# Mutating a minibinder against YciH

The target was the stress response translation initiation inhibitor YciH, from Gammaproteobacteria.

Target sequence: MKPSSPLARSLPVRVGRETKGRGGKGVTLVTGLPLAPAQLEELARRFKRRCGSGGTVRGNTIEIQGDHRDELVAELIALGYAAKRSGG

Starting binder: GEEAQRRLRRRAEGLGFDVTQDYSDEEFGNALNIWRIAQRIAQELIDEAEALLAESGDEEESEAIRQYIETLRRNSRNFDPVMAAIIERHAAQ

Predicted starting complex, target first:
């Protein structure tokens, strides 16, 4: 999977965590992806497989259950995105 | 020279790193860990793609898989000089 354009690839993808209204380790949120809906669903399936966790696409955000920030940042970097861990 | 250093800094910024920063031991360890994971993932993705290529019977699909593999290899190669610079600078601290 590739970014959709060089300019879009220069924008940082952010990988954060949210615990509001969620038990345990919460969810990992991946935002800023320059991808069409079908591409987002494909990438979400890859992330779920890698993390061994459930997840879903909500709008332009991928949610993965649990705290998988480092692994998802690393995968995005391997795929060619500028990606940063955000939040704590 | 200067142009190569500017290109390296821009490449590093695109990956979330600063090759001119004096990283703490903790920050350095985190960067190394993410880099090691990224290289492992890149190789895993390449291996999976090569298996798909071996089973492909369609030349258009095969060419797309080859281009994907080359992109993964290029991305991995782009990360190496950034990490080498960070490692060298940290060792000099």
């Amino acid at each position: 999977m590739k970014p959709s354009s060089p300019l879009a690839r220069s924008l940082p993808v952010r990988v954060g965590r949210e615990t509001k209204g969620r038990g345990g380790k919460g969810v990992t949120l991946v935002t800023g992806l320059p991808l069409a809906p079908a591409q987002l669903e494909e990438l979400a399936r890859r992330f779920k497989r890698r993390c061994g966790s459930g997840g879903t696409v909500r709008g332009n955000t991928i949610e993965i259950q649990g705290d998988h920030r480092d692994e998802l940042v690393a995968e995005l970097i391997a795929l060619g995105y500028a990606a940063k861990r955000s939040g704590g | 020279g200067e142009e190569a250093q500017r290109r390296l800094r821009r490449r590093a910024e695109g990956l979330g790193f600063d090759v001119t920063q004096d990283y703490s031991d903790e920050e350095f360890g985190n960067a190394l860990n993410i880099w090691r994971i990224a290289q492992r993932i890149a190789q895993e993705l390449i291996d999976e793609a090569e298996a798909l290529l071996a089973e492909s019977g369609d030349e258009e699909e095969s060419e797309a898989i080859r281009q994907y593999i080359e992109t993964l290899r290029r991305n991995s190669r782009n990360f190496d000089p950034v990490m080498a610079a960070i490692i060298e600078r940290h060792a000099a601290q």

All structures and effects reported here were computed predictions, not measurements.

## 1. R9E/N30Q

Where R9E/N30Q was made, predicted affinity climbed. Binder position 9, in helix 1, made no steady target contact either way. In helix 2, the longer Q30 reached target R85, which N30 had not, and binder I37 gained packing on target D70. Reach may have helped, though neither mutation was tested alone. Both were kept.

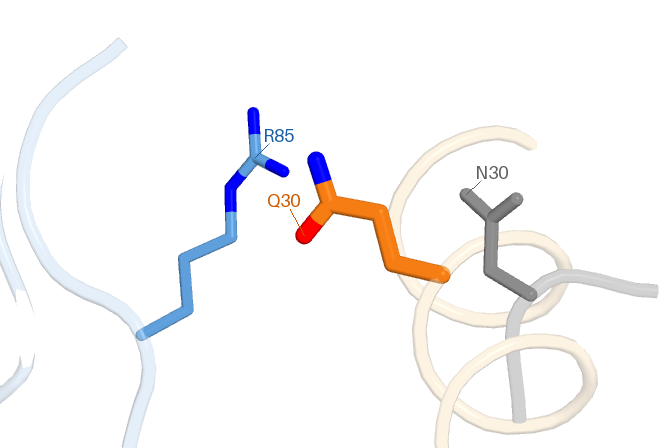
N30Q beside target R85, with the old side chain gray, the new one orange and target residues blue. Only one of the repeated predictions is pictured each time, with dashes for its possible hydrogen bonds; the text counts only contacts that most of the models share.

## 2. E13R/L15V/F17Q

The E13R/L15V/F17Q candidate was predicted to bind about as strongly as the best design so far. Binder positions 13 and 15 lost light contacts, and loop residue 17 stopped packing on target I77. Binder W35 and A38 picked up I77, perhaps compensating. The mutations were dropped.

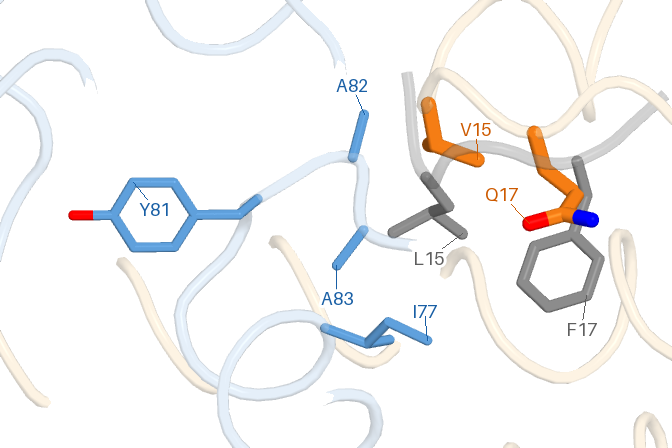
L15V and F17Q with target I77, Y81, A82 and A83.

## 3. L45F

The L45F candidate was expected to bind less tightly than the best design so far. In helix 2, L45 had only grazed the target, whereas F45 packed on target A78 and L79. However, hydrogen bonds from binder Y68 to target R46 and binder N75 to the target A78 backbone disappeared, possibly outweighing that packing. L45 stayed.

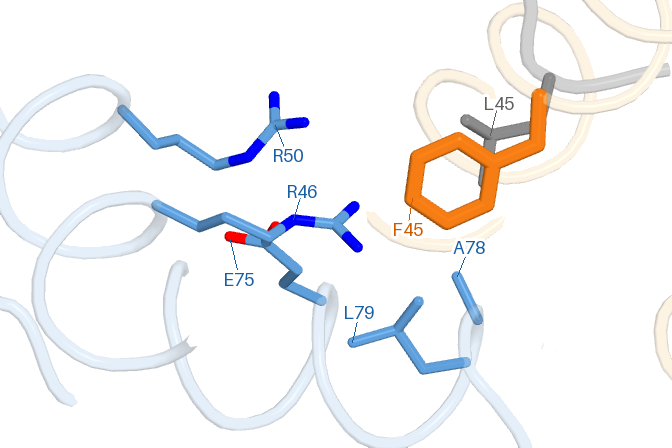
L45F with target R46, R50, E75, A78 and L79, the old binder laid onto the new pose.

## 4. L15F

With L15F, the modelled binder gripped the target better. L15, in helix 1, had merely brushed target I77 and Y81 to A83. F15 packed on I77 and formed a backbone hydrogen bond with A83, while binder G14 formed one with target A82. The ring may have settled this segment where the backbones could pair. L15F was kept.

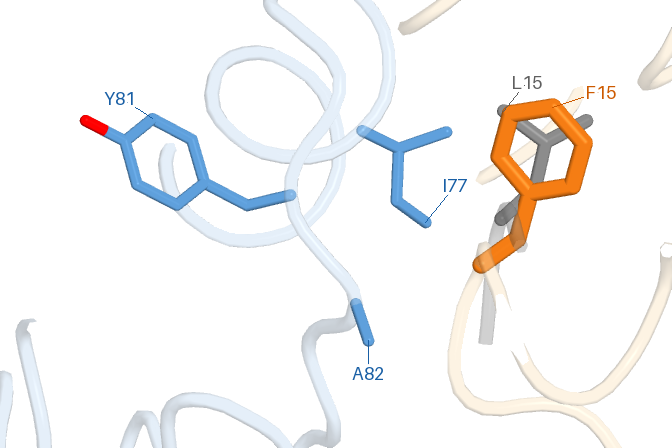
L15F with target I77, Y81 and A82.

## 5. L45Y/F79L

Once L45Y/F79L was in place, the binder was predicted to bind more tightly. Y45 retained leucine's packing on target L79, and added packing and hydrogen bonds with target R46 and E75. Binder E48 gained a salt bridge to R46, while binder Y68 lost its bond there. In helix 3, binder position 79 still packed on target I77.

Tyrosine's hydroxyl, which phenylalanine lacks, plausibly suited this charged patch, although F79L could also have contributed. Both mutations were carried forward.

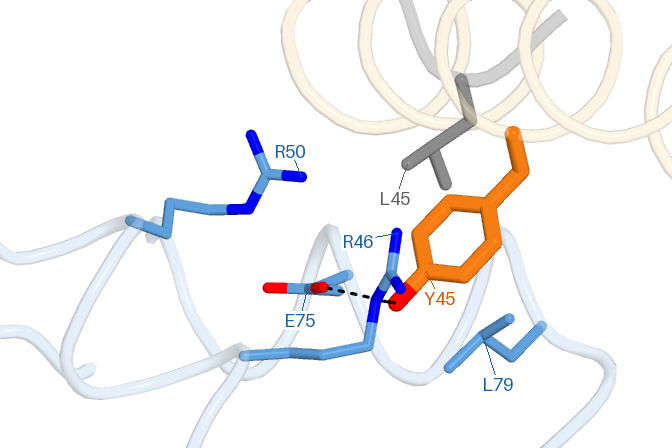
L45Y with target R46, R50, E75 and L79.

## 6. R11M

Where R11M was made, computed affinity was essentially preserved. Neither side chain at this helix 1 position touched the target steadily. Elsewhere, binder Q30 regained packing on target R85, while binder N75 lost its hydrogen bonds to the target backbone. The mutation was set aside.

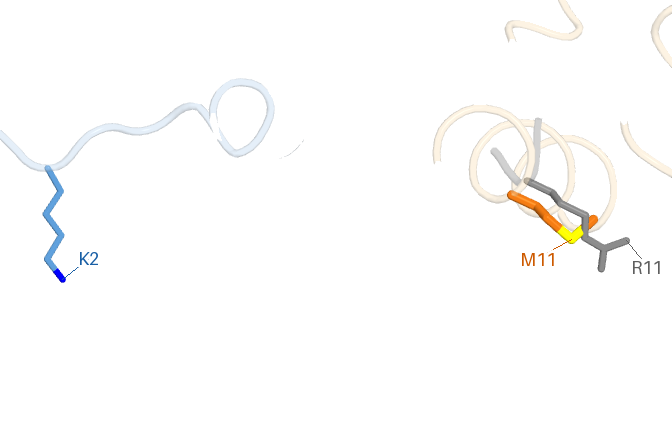
R11M with target K2.

## 7. F17H/L72M

The F17H/L72M candidate was predicted to bind less strongly. The more polar H17 gave up phenylalanine's packing on target I77, and binder F15 lost its backbone bond to target A83. M72, in helix 3, remained marginal to the interface, like leucine. The loop change seemed the likelier cause, but was not isolated. Neither was kept.

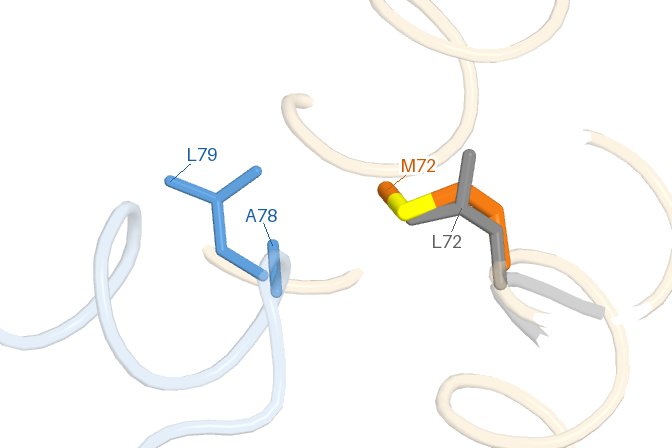
L72M with target A78 and L79.

## 8. A38K/E48D/L72R

The A38K/E48D/L72R candidate was expected to bind far less tightly than the best design so far. It could not be placed reliably on the target, so its contacts were unknown. Binder A38, in helix 2, had sat against target A74 and I77, where a long, charged lysine would plausibly fit poorly. Shortening binder E48 risked its salt bridge to target R46, and L72R put charge near target A78. All were discarded.

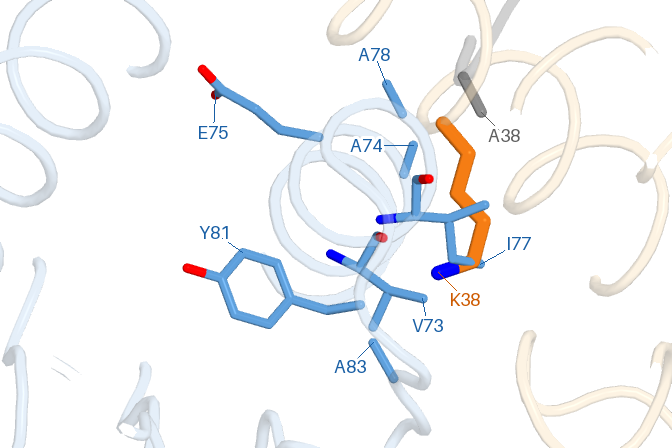
A38K laid onto the earlier design's pose, with target V73, A74, E75, I77 and A78.

## 9. T71S

With T71S, the modelled grip was about the same. T71, in helix 3, had no steady target contact, and serine only skimmed target P6, so the missing methyl group apparently mattered little. T71 stayed.

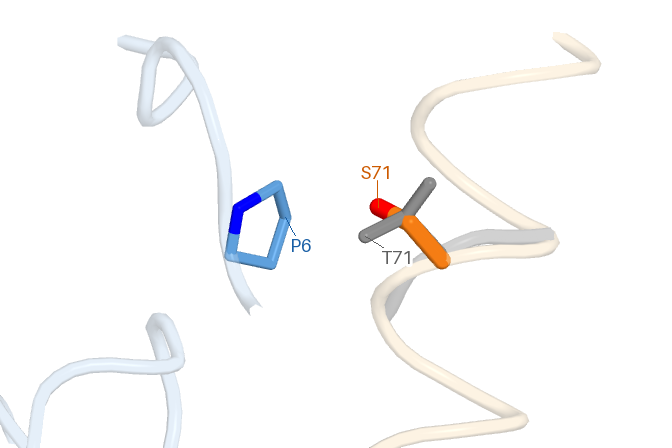
T71S with target P6.

## 10. R11M/A42Y/E59S

Once R11M/A42Y/E59S was introduced, predicted binding tightened. In helix 2, Y42 packed on target A78, which alanine had scarcely reached. Binder Q30 and I34 engaged target R85, although some contacts lapsed, including binder G14's backbone bond to target A82. M11 and loop residue S59 made no steady target contact. Covering the small A78 with a ring was a plausible explanation, but A42Y was never tested alone. All three were kept.

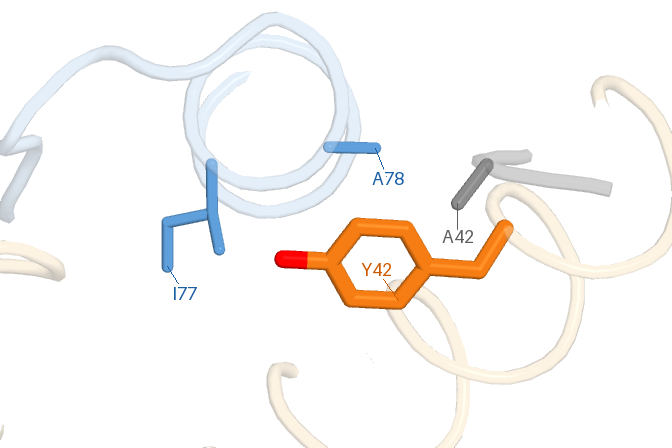
A42Y with target I77 and A78.

## 11. G14Q/L72I

Where G14Q/L72I was made, predicted affinity held roughly level. Q14, in helix 1, restored the backbone bond to target A82 without evident benefit, and binder I72 touched target A78 as lightly as leucine had. Neither was retained.

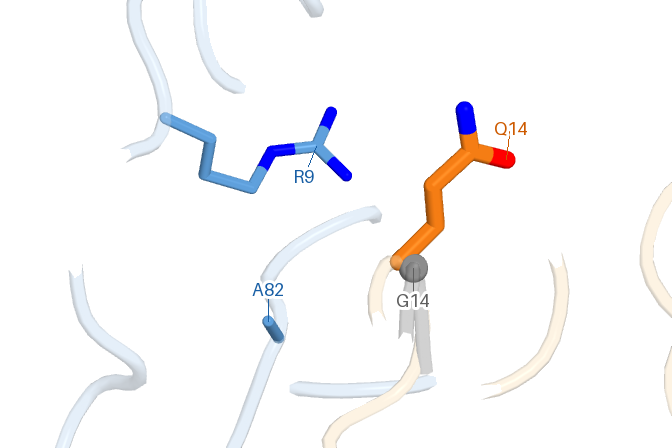
G14Q with target R9 and A82.

## 12. F15L/I34R

The F15L/I34R candidate was predicted to bind far less strongly. Binder I34, in helix 2, had packed on target D70, V73, A74 and R85, but arginine kept only D70. Binder L15 lost the backbone bond to target A83 and most contact with I77. The pose shifted, and binder Q30 left target R85. Reversing a helpful mutation while placing charge on a partly nonpolar patch likely compounded the damage. Both were rejected.

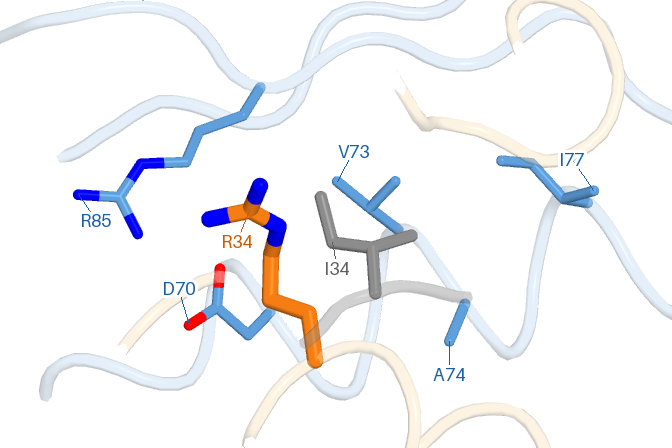
I34R with target D70, V73, A74, I77 and R85.

## 13. F15Y/G16L/Y45W

The F15Y/G16L/Y45W candidate was expected to bind much less tightly than the best design so far. Binder Y15 still packed on target I77 but lost the A83 backbone bond. Binder W45 kept packing on target A78 and L79 but lost the hydrogen bonds to R46 and E75. In the loop, L16 added packing on target P12 and A82 to K84, which evidently did not offset the losses. None was kept.

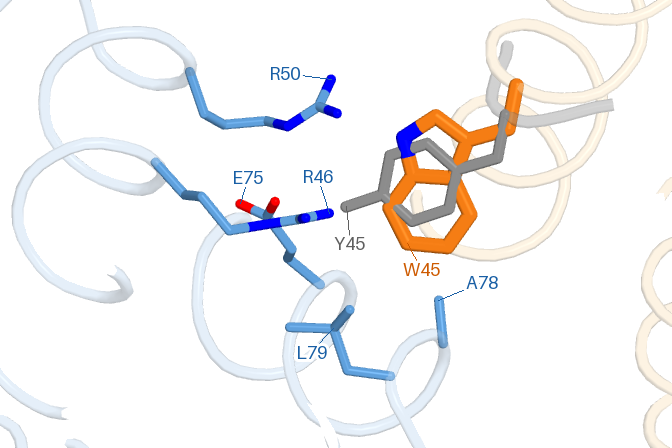
Y45W with target R46, R50, E75, A78 and L79.

## 14. G16F

With G16F, the modelled binder gripped worse. Phenylalanine packed on target P12, A82 and K84, more contact than glycine had made, yet binder F15 again lost its backbone bond to target A83. Glycine's small size or backbone freedom may have allowed that pairing. G16 stayed.

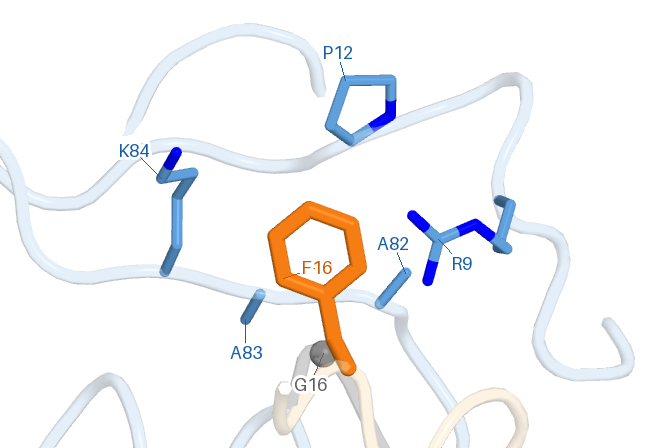
G16F with target R9, P12, A82, A83 and K84.

## 15. F17Y/A38K/L72R

Once F17Y/A38K/L72R was introduced, predicted binding became far looser, and no dependable pose emerged. Binder F17 had packed on target I77, and binder A38 on target A74. Sharing A38K/L72R with candidate 8 cast suspicion on those added charges, without separating them or revealing the effect of F17Y. All were dropped.

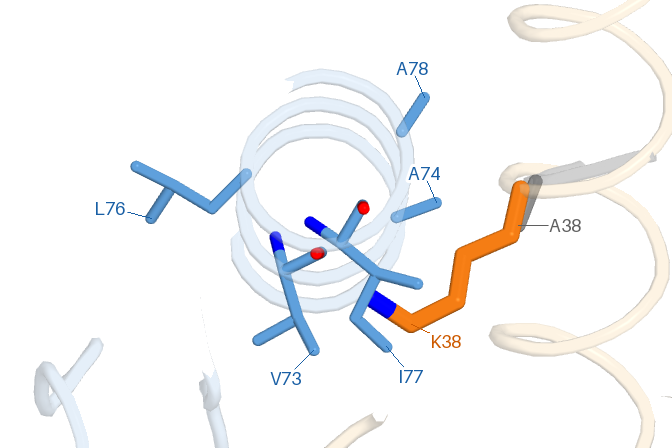
A38K laid onto the earlier design's pose, with target V73, A74, L76, I77 and A78.

## 16. F15V/Q30H

The F15V/Q30H candidate was predicted to bind about as strongly as the best design so far. Binder V15 preserved both the packing on target I77 and the A83 backbone bond, so a ring was apparently not essential here. Binder H30 hydrogen-bonded to target D70 as well as R85, while binder F17 lost target I77 and binder I34 lost target R85. Gains and losses may have cancelled, and neither mutation was kept.

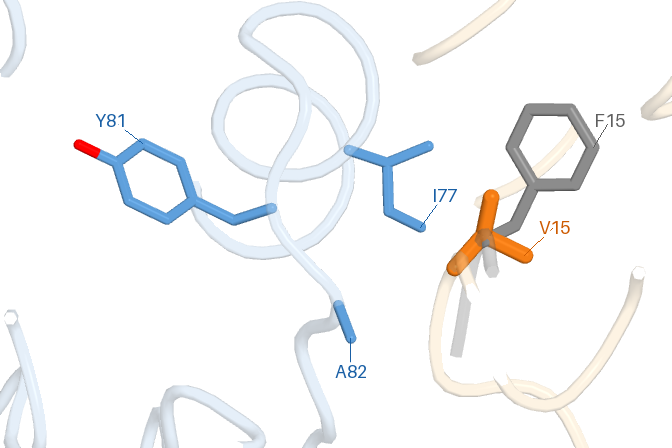
F15V with target I77, Y81 and A82.

## The resulting design

Candidate 10 was the best overall, with a confidently modelled interface and far better predicted binding than the start. It carried R9E/R11M/L15F/N30Q/A42Y/L45Y/E59S/F79L.

Final binder: GEEAQRRLERMAEGFGFDVTQDYSDEEFGQALNIWRIAQRIYQEYIDEAEALLAESGDSEESEAIRQYIETLRRNSRNLDPVMAAIIERHAAQ

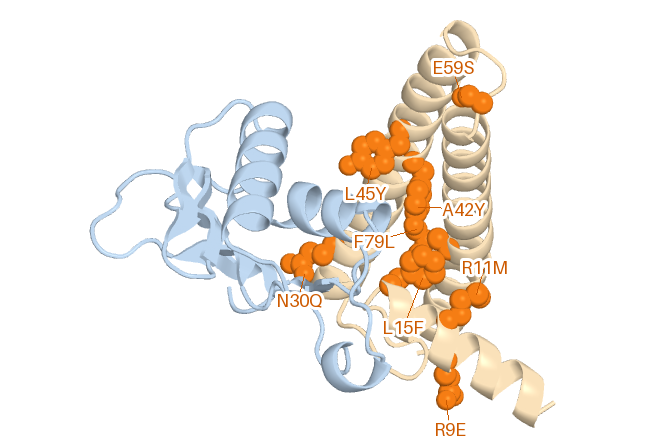
The final complex, with the target pale blue, the binder pale orange and side chains that differ from the start as orange spheres.

## What this target wants from a binder

The predictions favored a nonpolar face on binder helix 2, with I34, I37, a small A38, I41 and Y42 covering the target helix around V73, A74 and A78. Polar partners flanked it. At one end, binder Q30 (or possibly histidine) met target R85, and binder N33 met target D70. At the other, acidic binder E44 paired with target R50, and binder Y45 supplied both packing and hydrogen bonds to target R46 and E75.

They also favored nonpolar packing on target I77 from binder position 15, supported by F17, with position 15 pairing backbones with target A83 and glycine following it. Phenylalanine served at 15, and valine did too alongside Q30H.

The predictions argued against bulk at binder position 16 and against rings lacking a hydroxyl at 45. Positive charge at binder positions 34, 38 and 72 was also disfavored, though tested only in combinations. Extra packing was no advantage in candidates where it came at the cost of key hydrogen bonds.